# Study guide: a designed minibinder for a DUF1987 domain-containing protein

The target is a DUF1987 domain-containing protein from Bacteroidota.

Target sequence: MEILTIEATNETPAVHLNASEGQFNFTGKSYPENVNEFYGSTLNYIQDYIKNPAEKTTLEFAWSYYNTATSKIMIKIIKELKTVVDAGKEFQINWHCKSSDELMIEKGEELKDLLDVNFSVIQF

Starting binder, 87 residues: GAEELVEFNRRKLEEVRRRKRELEERGEETEEAERDELRILDLIFYAARQIRRAIDFLRKNFGGSGRARRIISQLLRIRRGFGELLQ

This is the structural model for those sequences.
């Protein structure tokens, strides 16, 4: 599978999906006008990836802002990638947030508490 | 009680998702049902945030109390229930 790269805008994140290395990165702001349209290619890429995943899958989030529509997509992404564990593969989520961003830290800890996956909140 | 809050949100979420599937099968627009789903998700995340804040408060201020430990246990069960709804 080729690498999927989408450049950031003021309303949408930078996306970098690398199936060969099992790396799935989202950075920046996310409140697209049509969330399903923006994330459609990402979801398609992931759905192909999970058919033959790498030994370790790492999902990296470095949000500066995101809305509830993005939360729903995030949960779907996590749910689909988590299926690699059913095939005996590793799955890790890294949530990167500035140490000064108390809300984003809280949102990461919130997701970590709610979701039953390997999840690290990483302050920078 | 606390378990009723999780069950209420479970029923509301199932109802909205069922309505969305019915609209899709008829080839009709799902925009209103999707907005309703997002509102329910907002409520779940808000409740989870309040649960986290309550647990932190109880541990910091009443950590040695048996009553506080029982309340924390109830809050953790609610949080687990919400986590299950998201999957």
């Amino acid at each position: 599978m080729e690498i999927l790269t989408i450049e950031a805008t003021n309303e949408t994140p930078a996306v970098h999906l690398n199936a060969s290395e099992g790396q799935f990165n989202f950075t920046g702001k996310s409140y697209p006008e049509n969330v399903n349209e923006f994330y459609g290619s990402t979801l398609n890429y992931i759905q192909d990836y999970i058919k033959n995943p790498a030994e370790k899958t790492t999902l990296e989030f470095a949000w500066s802002y995101y809305n509830t529509a993005t939360s729903k997509i995030m949960i779907k992404i996590i749910k689909e990638l988590k299926t690699v564990v059913d095939a005996g593969k590793e799955f890790q989520i890294n949530w990167h947030c500035k140490s000064s961003d108390e809300l984003m830290i809280e949102k990461g800890e919130e997701l970590k508490d709610l979701l039953d996956v390997n999840f690290s909140v990483i302050q920078f | 009680g606390a378990e009723e809050l999780v069950e209420f949100n479970r029923r509301k979420l199932e109802e909205v998702r069922r309505r969305k599937r019915e609209l899709e099968e008829r080839g009709e627009e799902t925009e209103e049902a999707e907005r309703d789903e997002l509102r329910i998700l907002d409520l779940i995340f808000y409740a989870a945030r309040q649960i986290r804040r309550a647990i932190d408060f109880l541990r910091k201020n009443f950590g040695g109390s048996g009553r506080a430990r029982r309340i924390i246990s109830q809050l953790l069960r609610i949080r687990r229930g919400f986590g299950e709804l998201l999957q």

Every structure and every verdict on binding below is computed, a forecast of interface quality that no experiment has tested.

1. Were the binder to carry p.Phe45Leu/p.Arg53Tyr, how would it fare against the target relative to the starting design? Likely far worse, so the starting design remains the current lead. Both residues are on the binder's helix 2. In the lead, Phe45 packs against the target's Ser71, Leu111 and Leu114, while Arg53 forms a salt bridge with the target's Glu106. With both changed, the model finds no pose it trusts, so there are no new contacts to read. Leucine is smaller than phenylalanine and tyrosine lacks arginine's charge; either loss could matter, and this round cannot separate them.

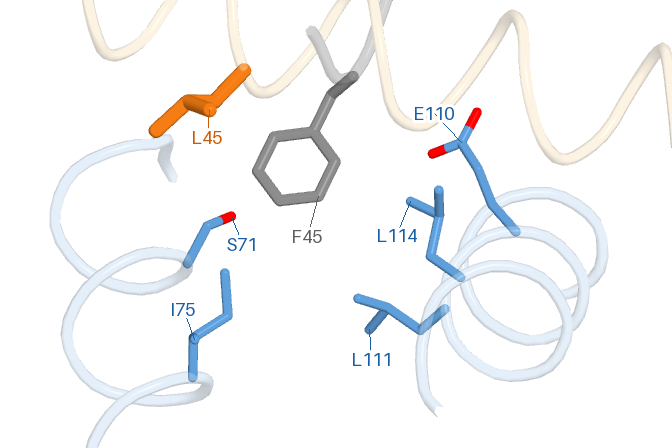
Close-up of p.Phe45Leu laid onto the earlier design's pose, with the old side chain in gray, the new one in orange and target residues including Ser71, Leu111 and Leu114 in blue. Throughout, dashed lines are the polar contacts of just the one model drawn; only those that persist from model to model count as bonds in the text.

2. May I ask you to tell me whether the p.Asn9Leu/p.Arg17Lys/p.Arg69Ala variant binds the target less or more avidly than the current lead? More avidly, by prediction, and it becomes the new lead. Positions 9 and 17 are on the binder's helix 1 and position 69 is on helix 3. None of them has a lasting contact with the target before or after the change. The contacts therefore don't explain the gain, and the three substitutions share the credit.

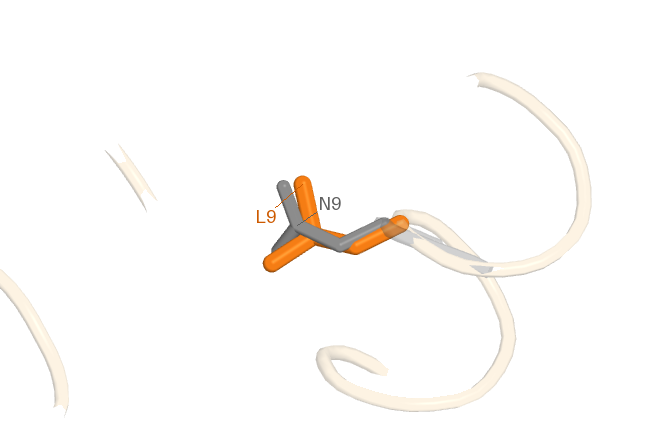
Close-up of p.Asn9Leu, with no target residue close enough to be drawn.

3. Would p.Arg49His/p.Gly83Ile make the binder better? Probably not; it looks far worse, and the current lead stays. Arg49, on helix 2, packs against the target's Glu106, forms a salt bridge with Glu110 and also hydrogen-bonds to Glu110 through its own backbone. Gly83, on helix 3, only grazes the target's Leu114. The variant yields no reliable pose. Histidine is usually mostly uncharged, so weaker attraction to the two glutamates is a plausible cause, though the bulkier isoleucine may also contribute.

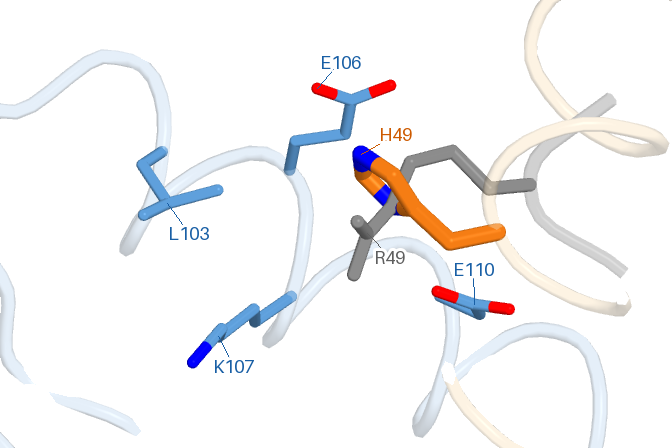
Close-up of p.Arg49His, with the target's Leu103, Glu106, Lys107 and Glu110 drawn.

4. Were the binder to carry p.Gly1Ser, how would it fare against the target relative to the current lead? Likely on par with it, so the lead is kept. This residue is in the loop at the very start of the binder, and neither glycine nor serine holds a steady contact with the target. A small change away from the interface would be expected to matter little.

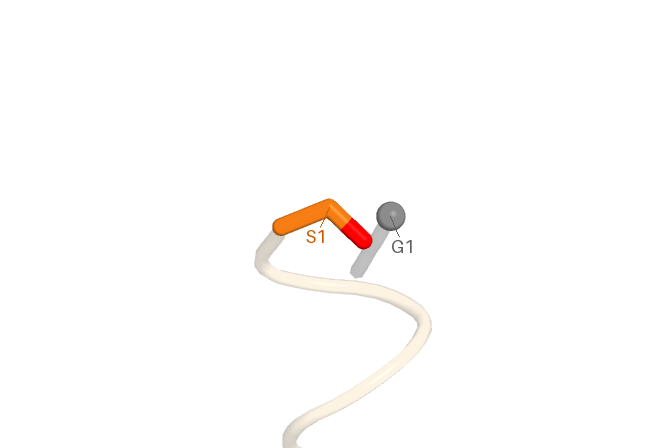
Close-up of p.Gly1Ser, with no target residue close enough to be drawn.

5. Is the p.Asp42Leu/p.Ala48Gln variant expected to bind the target less or more avidly than the current lead? Far less avidly, according to the model, and the lead is unchanged. Both positions are on helix 2. Asp42 hydrogen-bonds to the target's Thr68 and packs against it, while Ala48 nestles against the target's Leu114. Once both are altered, the predicted pose is too uncertain to interpret. Leucine cannot replace aspartate's side-chain hydrogen bonding, and glutamine brings a larger, polar group to a greasy neighbor. Either may be to blame, or both.

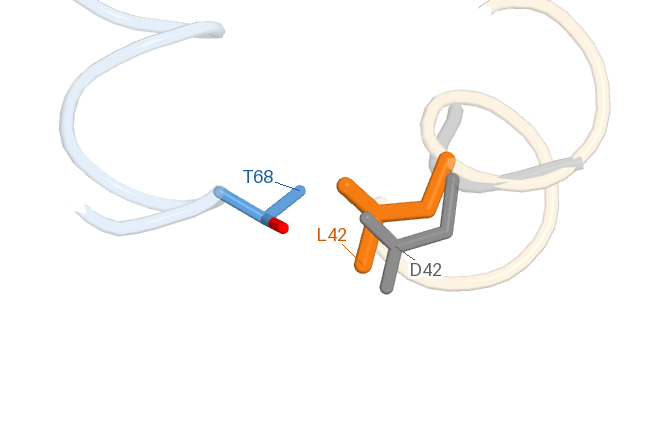
Close-up of p.Asp42Leu laid onto the earlier design's pose, with the target's Thr68 drawn.

6. Would p.Leu41Asp/p.Asp42Thr improve the binder? Probably not; the prediction is far worse, and the current lead stands. On helix 2, Leu41 packs against the target's Thr68 and Lys72, next to Asp42 with its hydrogen bond to Thr68. The model offers no dependable pose for the variant. Swapping leucine for a charged aspartate removes a hydrophobic side chain, which may be costly even with a lysine nearby, but the change at position 42 came along with it and could share the blame.

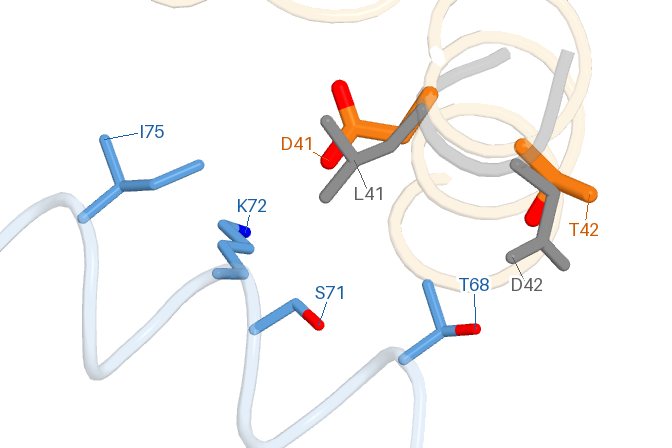
Close-up of p.Leu41Asp/p.Asp42Thr laid onto the earlier design's pose, with the target's Thr68, Ser71, Lys72 and Ile75 drawn.

7. Suppose the binder carries p.Phe45Ile alone: how would it fare relative to the current lead? Likely far worse, so the lead does not change. In the lead, Phe45 packs against the target's Ser71, Ile75, Leu111 and Leu114. With isoleucine the pose is no longer trustworthy. Here a single substitution carries the whole effect. Isoleucine is also hydrophobic, so the likely lesson is that greasiness alone is not enough, and that this spot depends on the size or the aromatic ring of phenylalanine.

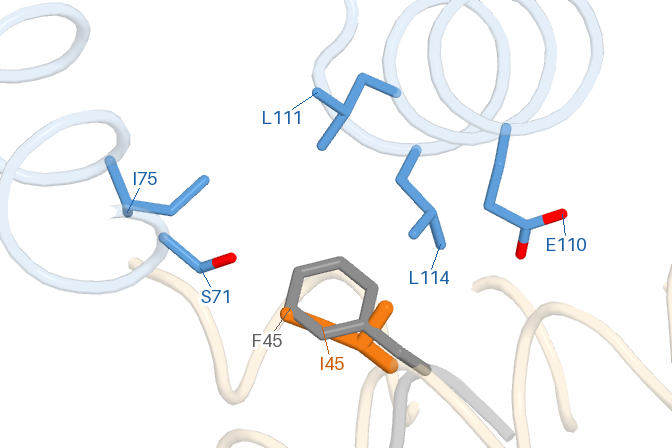
Close-up of p.Phe45Ile, with the target's Ser71, Ile75, Glu110, Leu111 and Leu114 drawn.

8. Does the p.Lys20Glu variant bind the target less or more avidly than the current lead? About equally avidly, the model suggests, and the lead is retained. Lys20, on helix 1, sits near the target's Lys72, where two positive charges should repel. Glutamate turns that into a predicted salt bridge with the same lysine. The new contact looks more favorable, yet no overall gain is forecast, and the contacts don't show why.

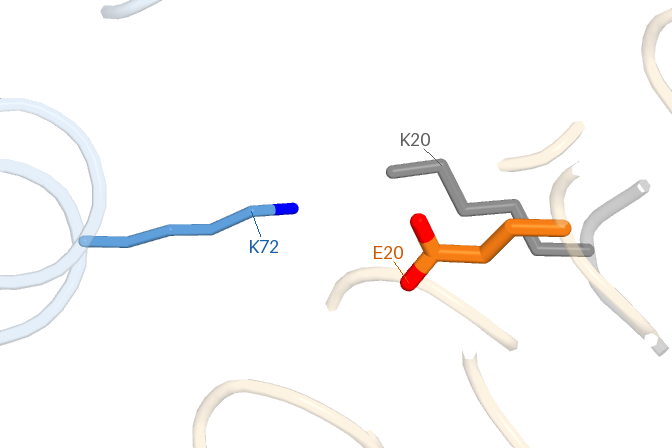
Close-up of p.Lys20Glu, with the target's Lys72 drawn.

9. Would p.Leu43Gln/p.Asp56Ile make the binder better? Probably, yes, and this variant becomes the new lead. Both positions are on helix 2, and neither holds a steady contact with the target before or after. Elsewhere on that helix, Arg49 and Arg52 now pack against the target's Glu110. That added packing may be part of the predicted gain, but how the two distant substitutions bring it about is unclear, and they cannot be credited separately.

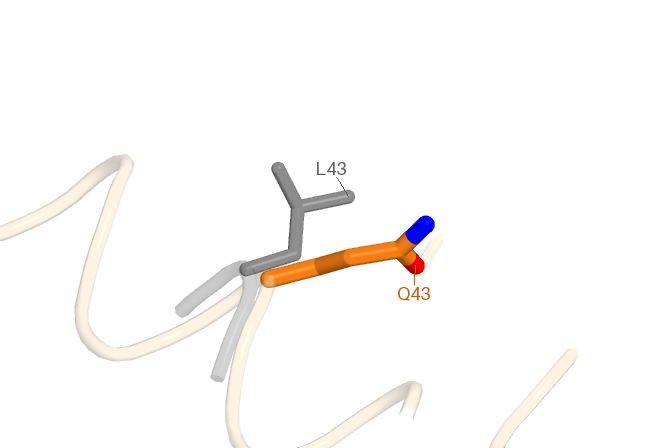
Close-up of p.Leu43Gln, with no target residue close enough to be drawn.

10. Were the binder to carry p.Leu41Ala/p.Phe45Gly/p.Arg52Gln, how would it compare with the current lead? Likely far worse, leaving the lead in place. All three residues on helix 2 touch the target: Leu41 packs against Thr68 and Lys72, Phe45 against Ile75, Leu111 and Leu114, and Arg52 against Glu109 and Glu110, with a salt bridge to Asp113. The variant has no pose worth reading. Together the substitutions strip away hydrophobic bulk and a positive charge, a plausible reason for the collapse, but their shares can't be told apart.

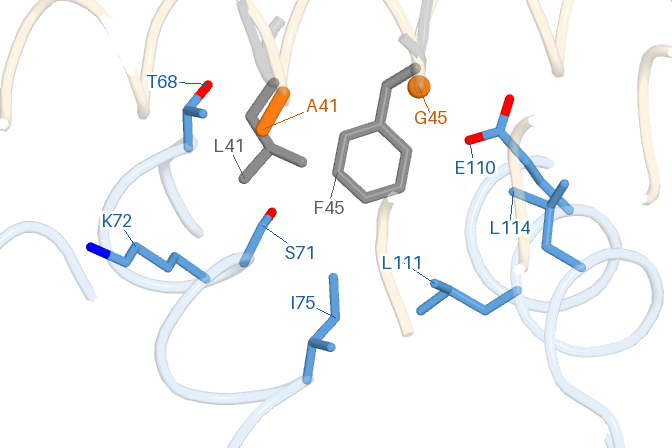
Close-up of p.Leu41Ala and p.Phe45Gly laid onto the earlier design's pose, with target residues including Thr68, Lys72, Ile75, Leu111 and Leu114 drawn.

11. And the p.Arg52Asn variant: less or more avid than the current lead? Less avid, by prediction, and the lead holds. Arg52's packing on the target's Glu109 and Glu110 and its salt bridge with Asp113 give way to faint contact between Asn52 and the target's Glu110 and Asp113. The binder's Arg49 also loses its packing on Glu110. Asparagine is shorter and uncharged, so it probably serves this acidic patch less well.

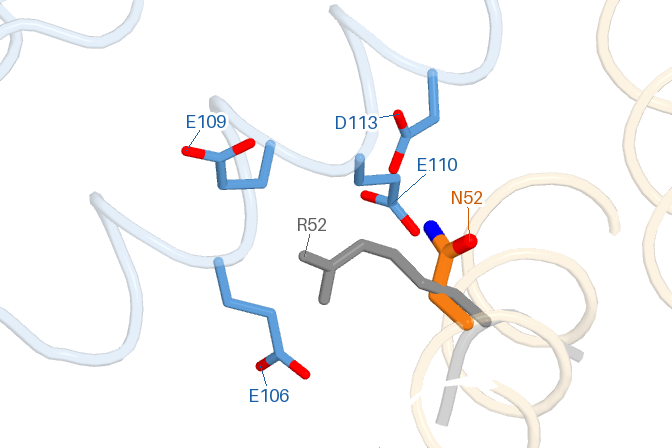
Close-up of p.Arg52Asn, with the target's Glu106, Glu109, Glu110 and Asp113 drawn.

12. Would p.Glu14Arg make the binder better? Probably not; it looks unchanged, and the current lead carries on. Position 14 is on helix 1, and neither side chain holds a steady contact with the target. Even a full reversal of charge seems to count for little here, presumably because the residue is away from the interface.

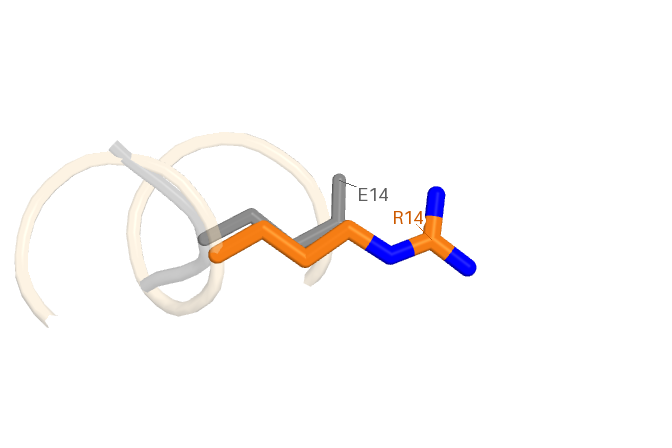
Close-up of p.Glu14Arg, with no target residue close enough to be drawn.

13. If the binder carried p.Lys12Leu, how would it fare against the target relative to the current lead? Likely better, and it takes over as the lead. Position 12, on helix 1, has no steady contact with the target either way. Yet the modelled interface shifts: the binder's Glu34 gains a salt bridge with the target's Lys72, and Ile44 packs on Leu114. Lys20 no longer crowds Lys72, while Glu37's packing on Lys72 and Arg52's on Glu110 are lost. The substitution acts alone, so the predicted gain is its own, but the contacts don't reveal how it works.

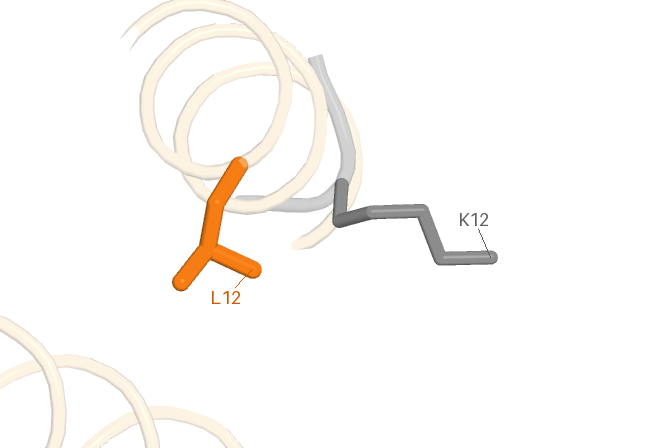
Close-up of p.Lys12Leu, the old binder laid onto the new pose, with no target residue close enough to be drawn.

14. Is the p.Arg79Gln variant predicted to bind less or more avidly than the current lead? Equally avidly, more or less, so the lead remains. Arg79, on helix 3, packs against the target's Asp113 and forms a salt bridge with it. Gln79 keeps the packing but, being uncharged, loses the salt bridge. The preserved packing may be enough at this position.

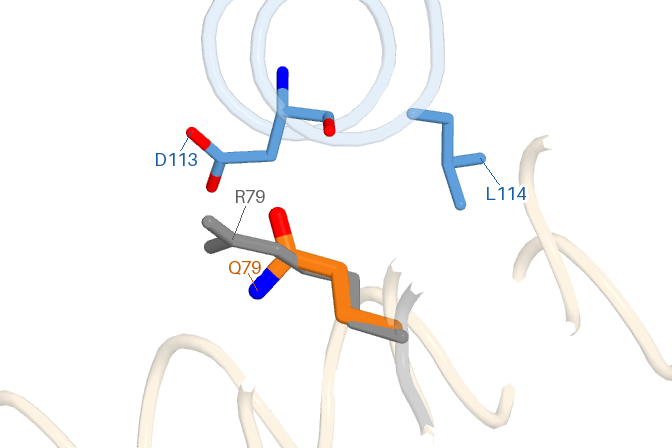
Close-up of p.Arg79Gln, with the target's Asp113 and Leu114 drawn.

15. Would p.Glu34Ile/p.Phe45Glu/p.Gln87Val make the binder better? Probably not; it looks far worse, and the current lead survives. On helix 2, Glu34 packs on and forms a salt bridge with the target's Lys72, while Phe45 packs against Ser71, Leu111 and Leu114. In the end loop, Gln87 hydrogen-bonds to the target's Lys82. No believable pose emerges for the variant. A charged glutamate facing two leucines is a likely problem, though the other two substitutions may add to it.

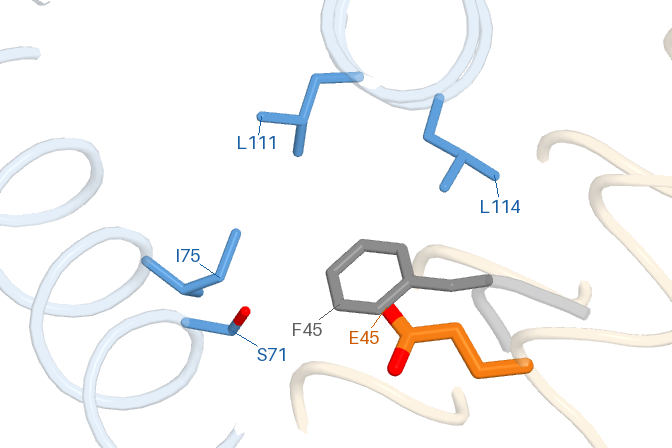
Close-up of p.Phe45Glu laid onto the earlier design's pose, with the target's Ser71, Ile75, Leu111 and Leu114 drawn.

16. How would the binder fare relative to the current lead if it carried p.Arg49Met? Likely far worse, so the lead is untouched. Arg49 packs on the target's Glu106 and Glu110 and forms salt bridges with both. Met49 still packs on them, touches Lys107 and makes a backbone hydrogen bond to Glu110, but the salt bridges are gone. Further along the interface, Glu34's salt bridge with Lys72 and Ile44's packing on Leu114 disappear too. Methionine is uncharged, so the missing positive charge is the likeliest culprit.

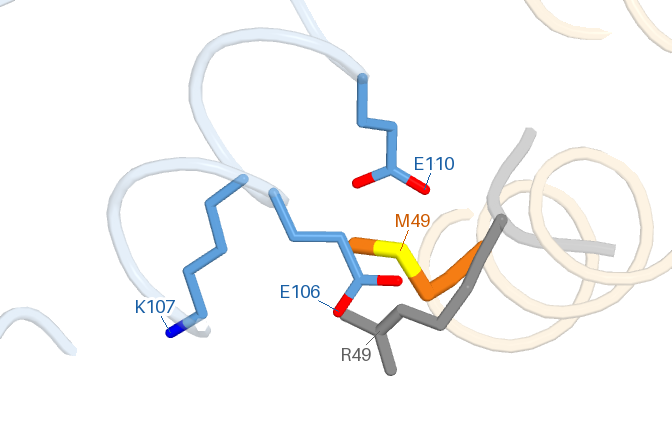
Close-up of p.Arg49Met, with the target's Glu106, Lys107 and Glu110 drawn.

17. Can you tell whether the p.Arg53Gln variant binds the target less or more avidly than the current lead? About equally avidly, on the model's estimate, and the lead stays put. Arg53's salt bridge with the target's Glu106 shrinks to a slight touch from Gln53, and the binder's Arg49 loses its own packing and salt bridge with Glu106. Those losses would suggest a weaker binder, yet none is predicted, and the contacts don't explain why.

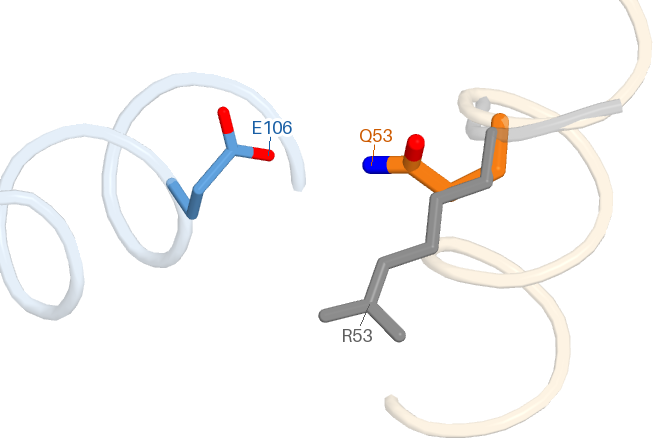
Close-up of p.Arg53Gln, with the target's Glu106 drawn.

18. Would p.Ser65Asp/p.Ala69Lys/p.Ser73Ala make the binder better? Probably not; it looks unchanged, and the current lead is kept. Position 65 is in a loop, and 69 and 73 are on helix 3. None makes a steady contact with the target in either version, which fits the flat result.

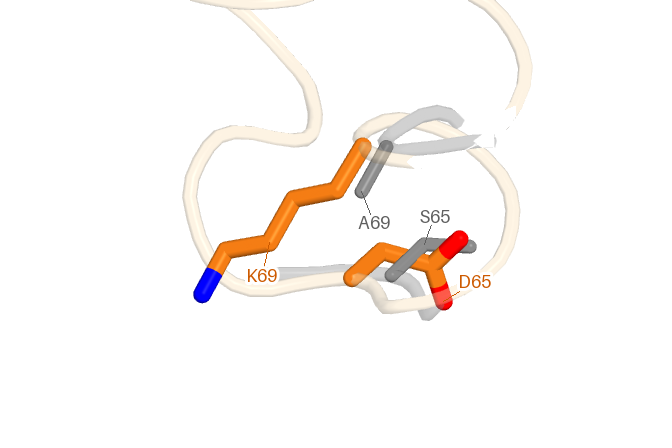
Close-up of p.Ser65Asp and p.Ala69Lys, with no target residue close enough to be drawn.

The best design overall is therefore the lead set by p.Lys12Leu, which also carries the substitutions from the two earlier rounds that improved on their leads. It is predicted to be far better than the starting design.

Final binder: GAEELVEFLRRLLEEVKRRKRELEERGEETEEAERDELRILDQIFYAARQIRRAIIFLRKNFGGSGRAARIISQLLRIRRGFGELLQ

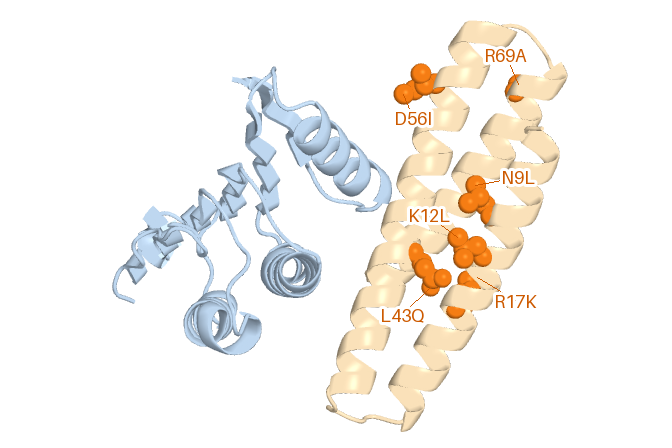
The whole final complex, with the target in pale blue, the binder in pale orange and the side chains that differ from the start as orange spheres.

What does this target want from a binder? The predictions favor a helix that sets a large aromatic side chain among the target's Ser71, Ile75, Leu111 and Leu114. Phe45 fills that role, and every replacement tried there is forecast to be far worse, including isoleucine on its own. Beside it, the target's acidic stretch (Glu106, Glu109, Glu110 and Asp113) favors positive charge. Arg49 appears most important and Arg52 useful, whereas Arg53 and Arg79 each seem to tolerate glutamine.

At the other end, Leu41 and Asp42 meet Thr68 and Lys72, and small Ala48 sits against Leu114. The predictions favor keeping a hydrophobic residue, an aspartate and a small residue there, but with some doubt, since these positions were only changed in company. Glu34 offers Lys72 an opposite charge, though it too was never tested alone.

What the predictions advise against is shrinking or charging position 45, or removing the charge at position 49. Residues that don't touch the target deserve attention as well: some changes there are predicted to help and others to do nothing, and the contacts alone do not tell which.